# Recognition of NAD(P)H-dependent oxidoreductase subunit E by a minibinder

The target is NAD(P)H-dependent oxidoreductase subunit E from Lachnoclostridium.

Target sequence: MRGKRGLMERRELGEILDQYRREGEPLPQEELVAMLREIQDALGCIPQGVRAEAARAAGVKETTVDAIVKLYPSLKAAAYRHQITVCQGRNCGPKGGNSVWREVCDLLQPDRDGISADGQFLVRTVACMKRCRTAPNVEIDGVVYPAVQAGEAKRRIEELMEKEV

Starting binder: GLSPEAEEIVREQYEVFKEYYPDPRNNEDAMRRPMRGMIRENRDKFRRLGLSEDIFIRQLLRLARQ

Backbone model:
Amino acid sequence: MRGKRGLMERRELGEILDQYRREGEPLPQEELVAMLREIQDALGCIPQGVRAEAARAAGVKETTVDAIVKLYPSLKAAAYRHQITVCQGRNCGPKGGNSVWREVCDLLQPDRDGISADGQFLVRTVACMKRCRTAPNVEIDGVVYPAVQAGEAKRRIEELMEKEV
Amino acid sequence: GLSPEAEEIVREQYEVFKEYYPDPRNNEDAMRRPMRGMIRENRDKFRRLGLSEDIFIRQLLRLARQ
Repeated sequence: MRGKRGLMERRELGEILDQYRREGEPLPQEELVAMLREIQDALGCIPQGVRAEAARAAGVKETTVDAIVKLYPSLKAAAYRHQITVCQGRNCGPKGGNSVWREVCDLLQPDRDGISADGQFLVRTVACMKRCRTAPNVEIDGVVYPAVQAGEAKRRIEELMEKEV
Repeated sequence: GLSPEAEEIVREQYEVFKEYYPDPRNNEDAMRRPMRGMIRENRDKFRRLGLSEDIFIRQLLRLARQ
């Protein structure tokens, strides 16, 4: 729904870009990060099209901006509303964690940054949740669900999707 | 070794670094200073990835020598 926020976002984005723009040399990395933080404060996240504009203003490659957004946990590549973490470590993976991960990925089709196709979910894995006795474990929005049965992760995620427009 | 996630981060950051410092082989000190700032701002992530400053710099230098 870009149209609902397009006018306000374009004006604020342009002002931020102009404040940081430097002629003839790339914006130093520290200032690039500062610019991206201001963009995020204004827009809530730094989506791909915005990253392309930021790269042009900063005189750097778009992949440089992508790498910085990916590195800094405080920078958000999308306006996701939910986080899903699957325990897929050495002990949890074979005990159902790998199957849960596959189920989540089939449903959400996350991109290289872990963002679901609809932009509403950040999906990631961890090696250990310190709950190996109840493998497989899935954390959804800070709540750990132990001993997840086949299809349970999908059902819980679908319930969240139904609450989103 | 480094995890696949850590290796990817190193490769991506090397490309960022090259954009700012075209000759890293001759500028190790120049590389360390901005990398310290970046690592400091992202301490929890670098610790999770197993990337100390020395390890990170060593990996960047390895890529620079290719």

All structures and outcomes described here are computed predictions, untested by experiment.

## Helix 2 and the target's L71 and Y72

The first trial makes M38→F/K45→L in the binder's helix 2. M38 rests against target L71 and Y72, while K45 hydrogen-bonds to the backbone of target K70 and L71 and lies against P73. The mutant is classified as strongly affinity-reducing in the prediction, and the starting design remains the parent. No reliable binding geometry emerges. A rigid ring may fit poorly at 38, and leucine cannot make lysine's side-chain hydrogen bonds, but neither mutation can be blamed alone.

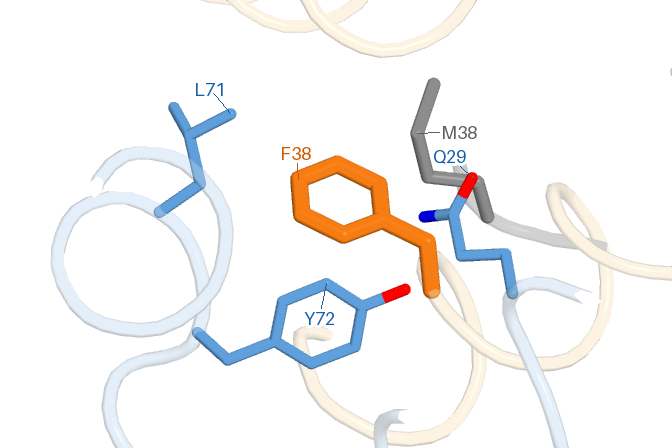
M38→F, with the old side chain in gray, the new one in orange, and target Q29, L71 and Y72 in blue. Each close-up shows one of several predicted models, with close polar atoms joined by dashes; a bond that most other predictions lack is treated as absent in the text.

A30→K changes a helix 2 residue that has no lasting contact with the target. The binder with A30→K is predicted to outbind the parent and takes its place. K30 finds no stable partner either, but the binder shifts. Its Q13 gains a hydrogen bond to target Q29, its V16 meets I68, and its E12 packs against L71 instead of K70. Binder E8 loses its salt bridge to target K70, and binder N42 leaves Y72. The benefit is presumably indirect.

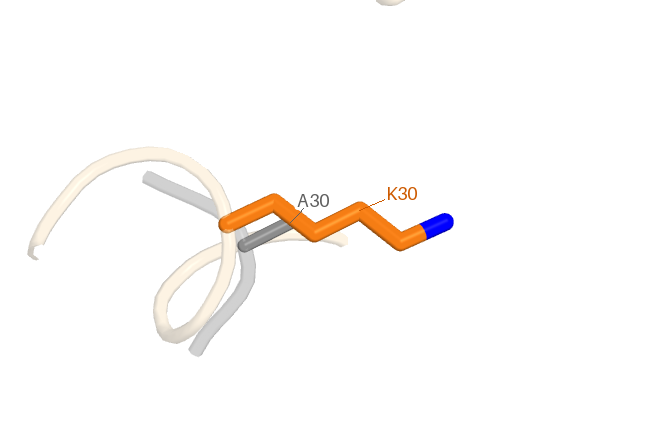
A30→K, with the old binder laid onto the new pose and no target residue near enough to draw.

## The polar sites at target K61 and R37

E19→K reverses a charge on helix 1, where E19 lies against target V60, K61 and T64 and hydrogen-bonds to T64 and the K61 backbone. With the parent as the baseline, the mutation sharply lowers predicted affinity and is dropped. The mutant cannot be placed on the target with confidence. Lysine's ammonium group cannot accept hydrogen bonds as a carboxylate does, and it may also be repelled by target K61.

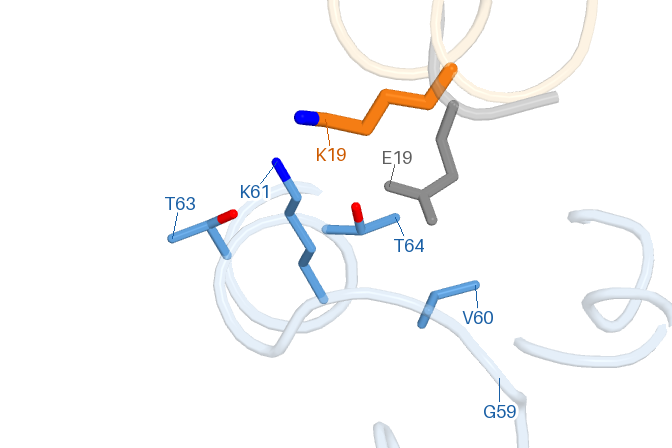
E19→K beside target V60, K61, T63 and T64.

E41→Y replaces a helix 2 glutamate that forms a salt bridge with target R37, touches Y72 and hydrogen-bonds to S74. The prediction classifies this mutant as strongly affinity-reducing, so E41 stays. Again the model finds no dependable pose. Tyrosine is neutral and bulkier, and probably cannot stand in for an acid opposite the arginine.

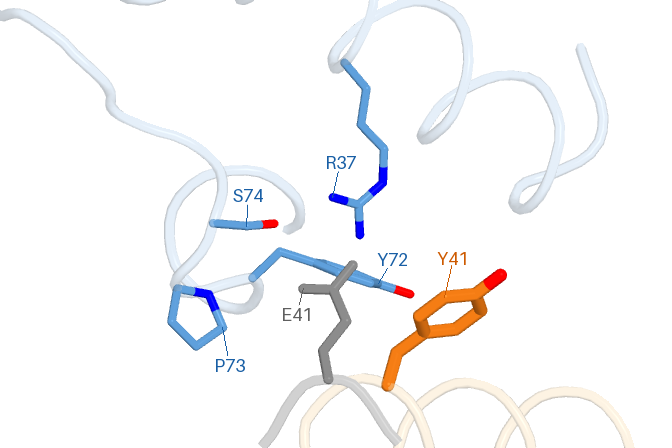
E41→Y beside target R37, Y72, P73 and S74.

## Along helix 1

I9→L alters a binder residue that only grazes target L71. The binder with I9→L outbinds the parent in the model and becomes the new parent. L9 now packs against L71, as does binder N42, while binder E8 and E12 recover their salt bridge and packing with target K70. The binder gives up the contacts of E12 with L71, Q13 with Q29 and V16 with I68. Leucine branches farther from the backbone than isoleucine, which may suit both the helix and the approach to L71.

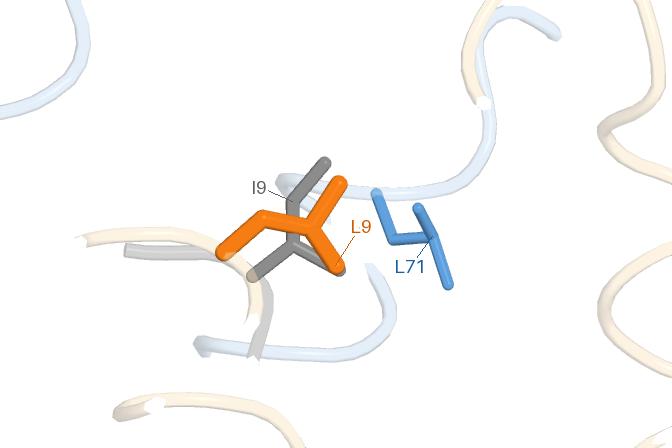
I9→L near target L71, with the old binder laid onto the new pose.

The next trial repeats E19→K on this parent, whose E19 touches target V60 and K61 and still hydrogen-bonds to T64 and the K61 backbone. Against this baseline, the mutation greatly lowers computed affinity and is discarded. K19 hydrogen-bonds to target T63 and leans on T64 in a shifted pose. Binder Y20 and P34 find new packing, but binder E8, L9 and V16 lose contacts. The repeated result suggests that the site itself disfavors a positive charge.

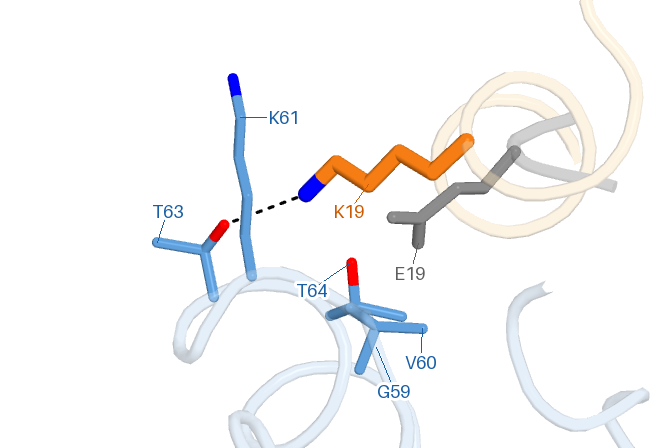
E19→K in the L9 background, with target V60, K61, T63 and T64.

## The target helices bearing Q29 and A67

M35→F changes a helix 2 methionine with no persistent target contact. Its predicted classification is strongly affinity-reducing, and M35 is retained. F35 merely brushes target Q29, and binder M38 gains packing against Y72. These contacts do not explain the loss, although the ring might disturb the binder's own packing.

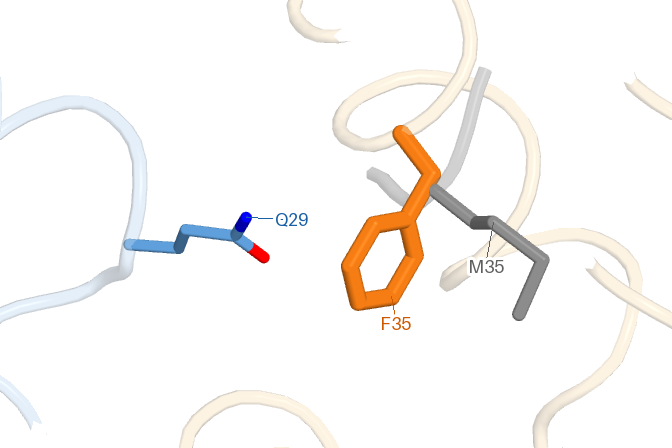
M35→F near target Q29.

E12→L/R33→D changes both contact helices. Binder E12 lies against target K70 and forms a salt bridge with it, whereas binder R33 has no steady partner on the target. The binder with this pair is predicted to outbind the parent, and both mutations are carried forward.

L12 spreads across target A67, K70 and L71, while D33 only skims target E30. Binder Q13 regains its hydrogen bond to Q29, and binder E15 bonds to T63 and touches A67. The binder loses the E8 salt bridge and the packing of L9 and N42 against L71. Leucine plausibly suits the nonpolar patch formed by alanine, leucine and the hydrocarbon stem of lysine, but its contribution cannot be separated from that of D33.

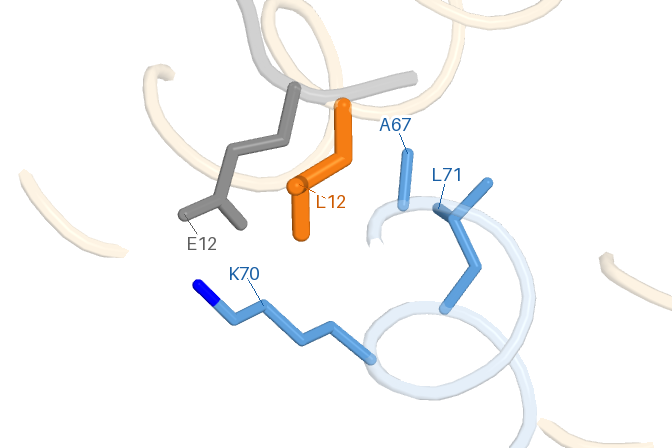
E12→L with target A67, K70 and L71, the old binder laid onto the new pose.

## The target loops at S74 and P28

E41→R replaces the binder's salt-bridge partner for target R37. In this parent, E41 also contacts target Y72 and P73 and hydrogen-bonds to the backbone and side chain of S74. Relative to the parent, the mutation lowers predicted affinity by a wide margin and is not kept. R41 puts a positive charge near target R37, and hydrogen bonds from binder G37 and N42 disappear. Repulsion is a likely factor, though the tyrosine result suggests that losing the acid is costly in itself.

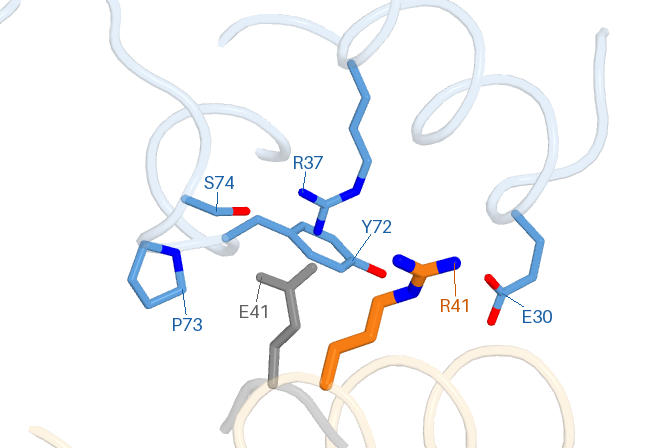
E41→R among target E30, R37, Y72, P73 and S74.

Y20→M/M38→V changes two of the binder's packing residues. Y20 covers target P26, L27 and P28 and hydrogen-bonds to the L27 backbone, while M38 sits against L71 and Y72. The mutant is classified as roughly affinity-neutral in the model, and the parent stands. M20 settles against target P28, Q29 and L32, and V38 keeps only Y72. Binder P34 gains packing against target E30, while E19's salt bridge to target K61 is among the contacts lost. Both positions seem to accept other nonpolar side chains, although a gain at one could mask a loss at the other.

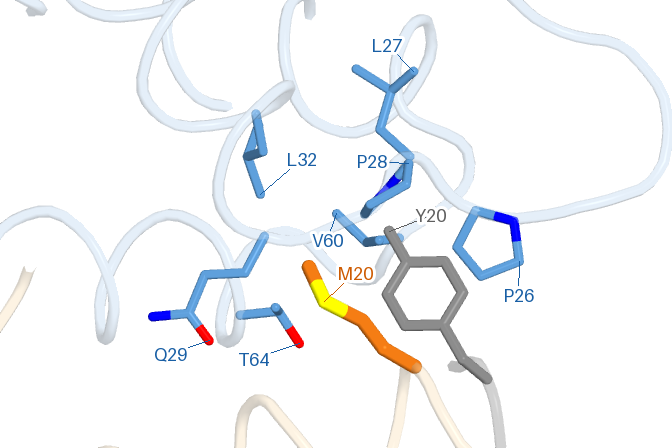
Y20→M with target P26, L27, P28, Q29 and L32.

## Hydrogen bonds to target Q29, K61 and T64

Q13→N/E19→L alters two polar residues on helix 1. Q13 hydrogen-bonds to target Q29 and touches L71. E19 contacts target V60 and T64, pairs with the charge of K61, and hydrogen-bonds to T64 and the K61 backbone. The binder with these mutations is predicted to underperform the parent severely and is set aside.

N13 and L19 preserve the packing but none of those polar interactions. Binder E15 also loses its hold on T63 and A67, and binder R48 approaches the like charge of target R124. Packing alone appears insufficient here, though the trial does not divide the loss between the mutations.

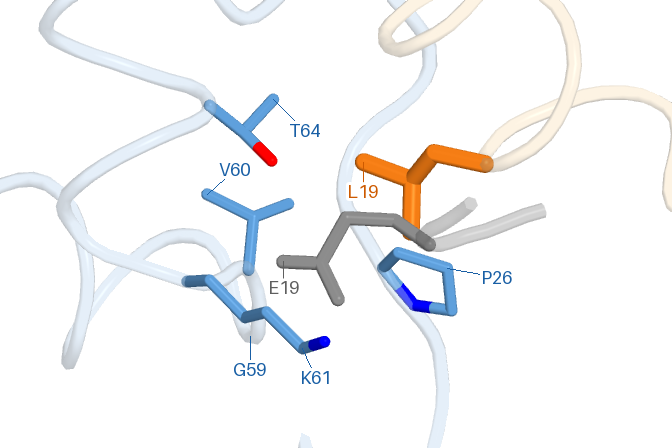
E19→L beside target P26, V60, K61 and T64.

E19→D shortens the same acid, which faces target V60, K61 and T64, by one methylene group. With the parent as the baseline, it keeps predicted affinity about level, and E19 stays. D19 retains the salt bridge and the hydrogen bonds to T64 and the K61 backbone, and it packs against V60 and K61. Taken with the lysine and leucine variants, this suggests that the carboxylate matters more than side-chain length.

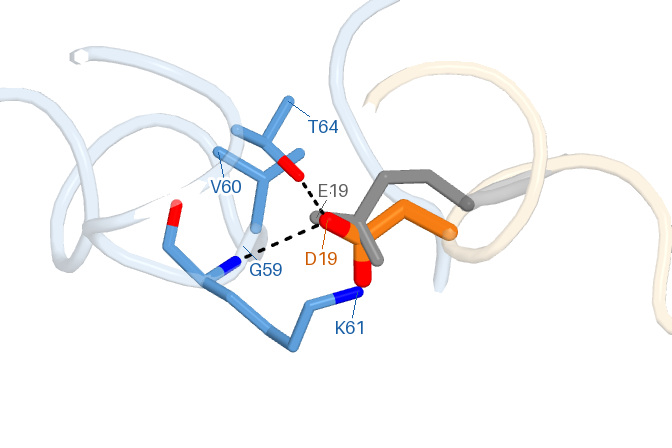
E19→D beside target G59, V60, K61 and T64.

## The edge at target P73 and the binder's helix 3

N42→V replaces a helix 2 amide that hydrogen-bonds to the backbone of target L71 and rests against P73. The computed classification is approximately affinity-neutral, and the parent is unchanged. V42 keeps the P73 contact without the hydrogen bond, while binder E15 leaves target A67 and binder G37 loses its bond to E30. These interactions appear dispensable in this setting.

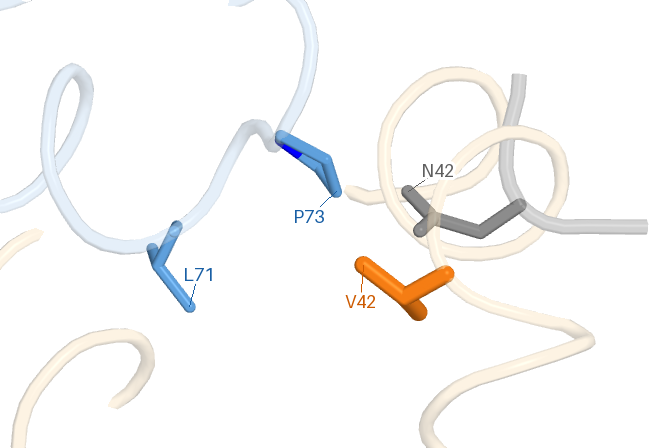
N42→V with target L71 and P73.

I55→A trims a helix 3 residue that makes no sustained contact with the target. The binder with I55→A roughly matches the parent in predicted affinity and is not adopted. A55 likewise stays clear of the target, and the unchanged contacts probably account for the result.

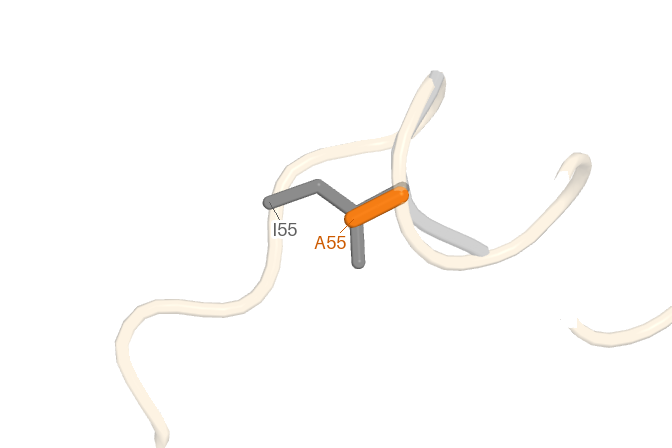
I55→A, with the old binder laid onto the new pose and no target residue within drawing range.

## Around target Q29 and E30

Q13→M/D33→N changes the binder glutamine that bonds to target Q29 and touches L71, along with the aspartate that grazes E30. Compared with the parent, the pair lowers modelled affinity and is rejected. M13 keeps the L71 contact without the hydrogen bond, and N33 has no regular partner. Binder G37 loses its bond to E30, and binder E41 lets go of P73 and the S74 backbone. Both trials that replace Q13 lose the Q29 bond and fare worse, which hints at a useful role for it, but each includes a second mutation.

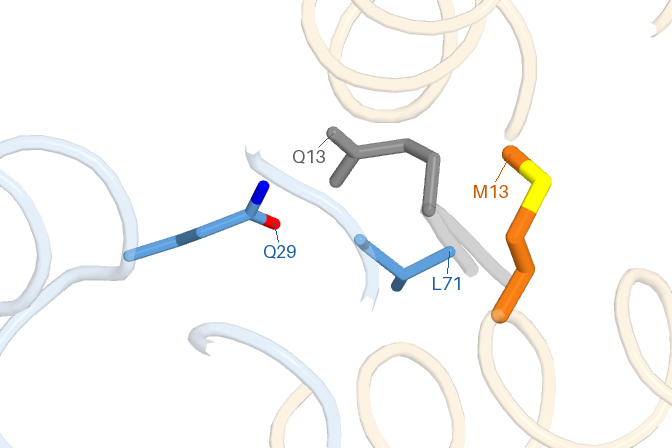
Q13→M with target Q29 and L71.

P34→Q/M35→V changes neighbors on helix 2. Both lightly touch target Q29 and E30, and P34 also brushes Y72. The prediction classifies the mutant as strongly affinity-reducing, and the parent is kept. Q34 only grazes Q29, and V35 has no stable contact. Binder L9 and K45 gain packing, but E15 loses target T63 and A67, and E19 loses its salt bridge to K61. Together with M35→F, the result suggests that this segment helps shape or position the binder, although the cause is uncertain.

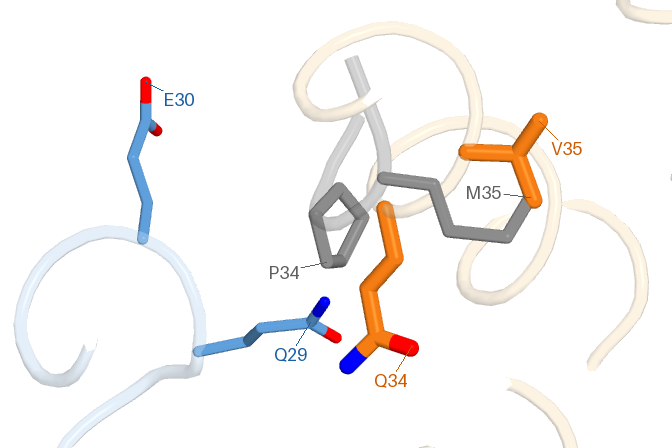
P34→Q/M35→V near target Q29 and E30.

## What the target wants from a binder

The best design carries I9→L/E12→L/A30→K/R33→D. It is predicted to bind far better than the starting design, with a confidently modelled interface.

Final binder: GLSPEAEELVRLQYEVFKEYYPDPRNNEDKMRDPMRGMIRENRDKFRRLGLSEDIFIRQLLRLARQ

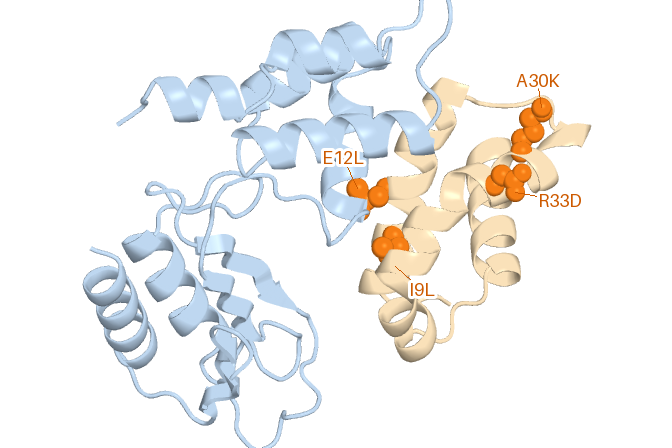
The final complex, with the target in pale blue, the binder in pale orange and the side chains that differ from the start as orange spheres.

The predictions favor a binder with two acidic anchors. Position 19 takes glutamate or aspartate to engage target K61 and T64, and position 41 takes glutamate to engage target R37 and S74. They also favor nonpolar cover, with binder L12, V16 and M38 spread over the target surface that includes A67, I68, L71 and Y72, and binder Y20, or possibly methionine, against the loop around P28. Binder Q13 and E15 add hydrogen bonds to target Q29 and T63, though their separate worth is unknown. Binder position 42 tolerates valine, and 55 tolerates alanine.

The clearest things to avoid, according to the predictions, are a positive charge at either anchor and tyrosine at 41. Leucine at 19 and the M38→F/K45→L pair are also suspect, on evidence from double mutants only. The predictions further favor keeping binder L9, K30 and M35, even though none makes a firm target contact in the final complex, so a residue's contacts alone are an incomplete guide to whether it can be changed.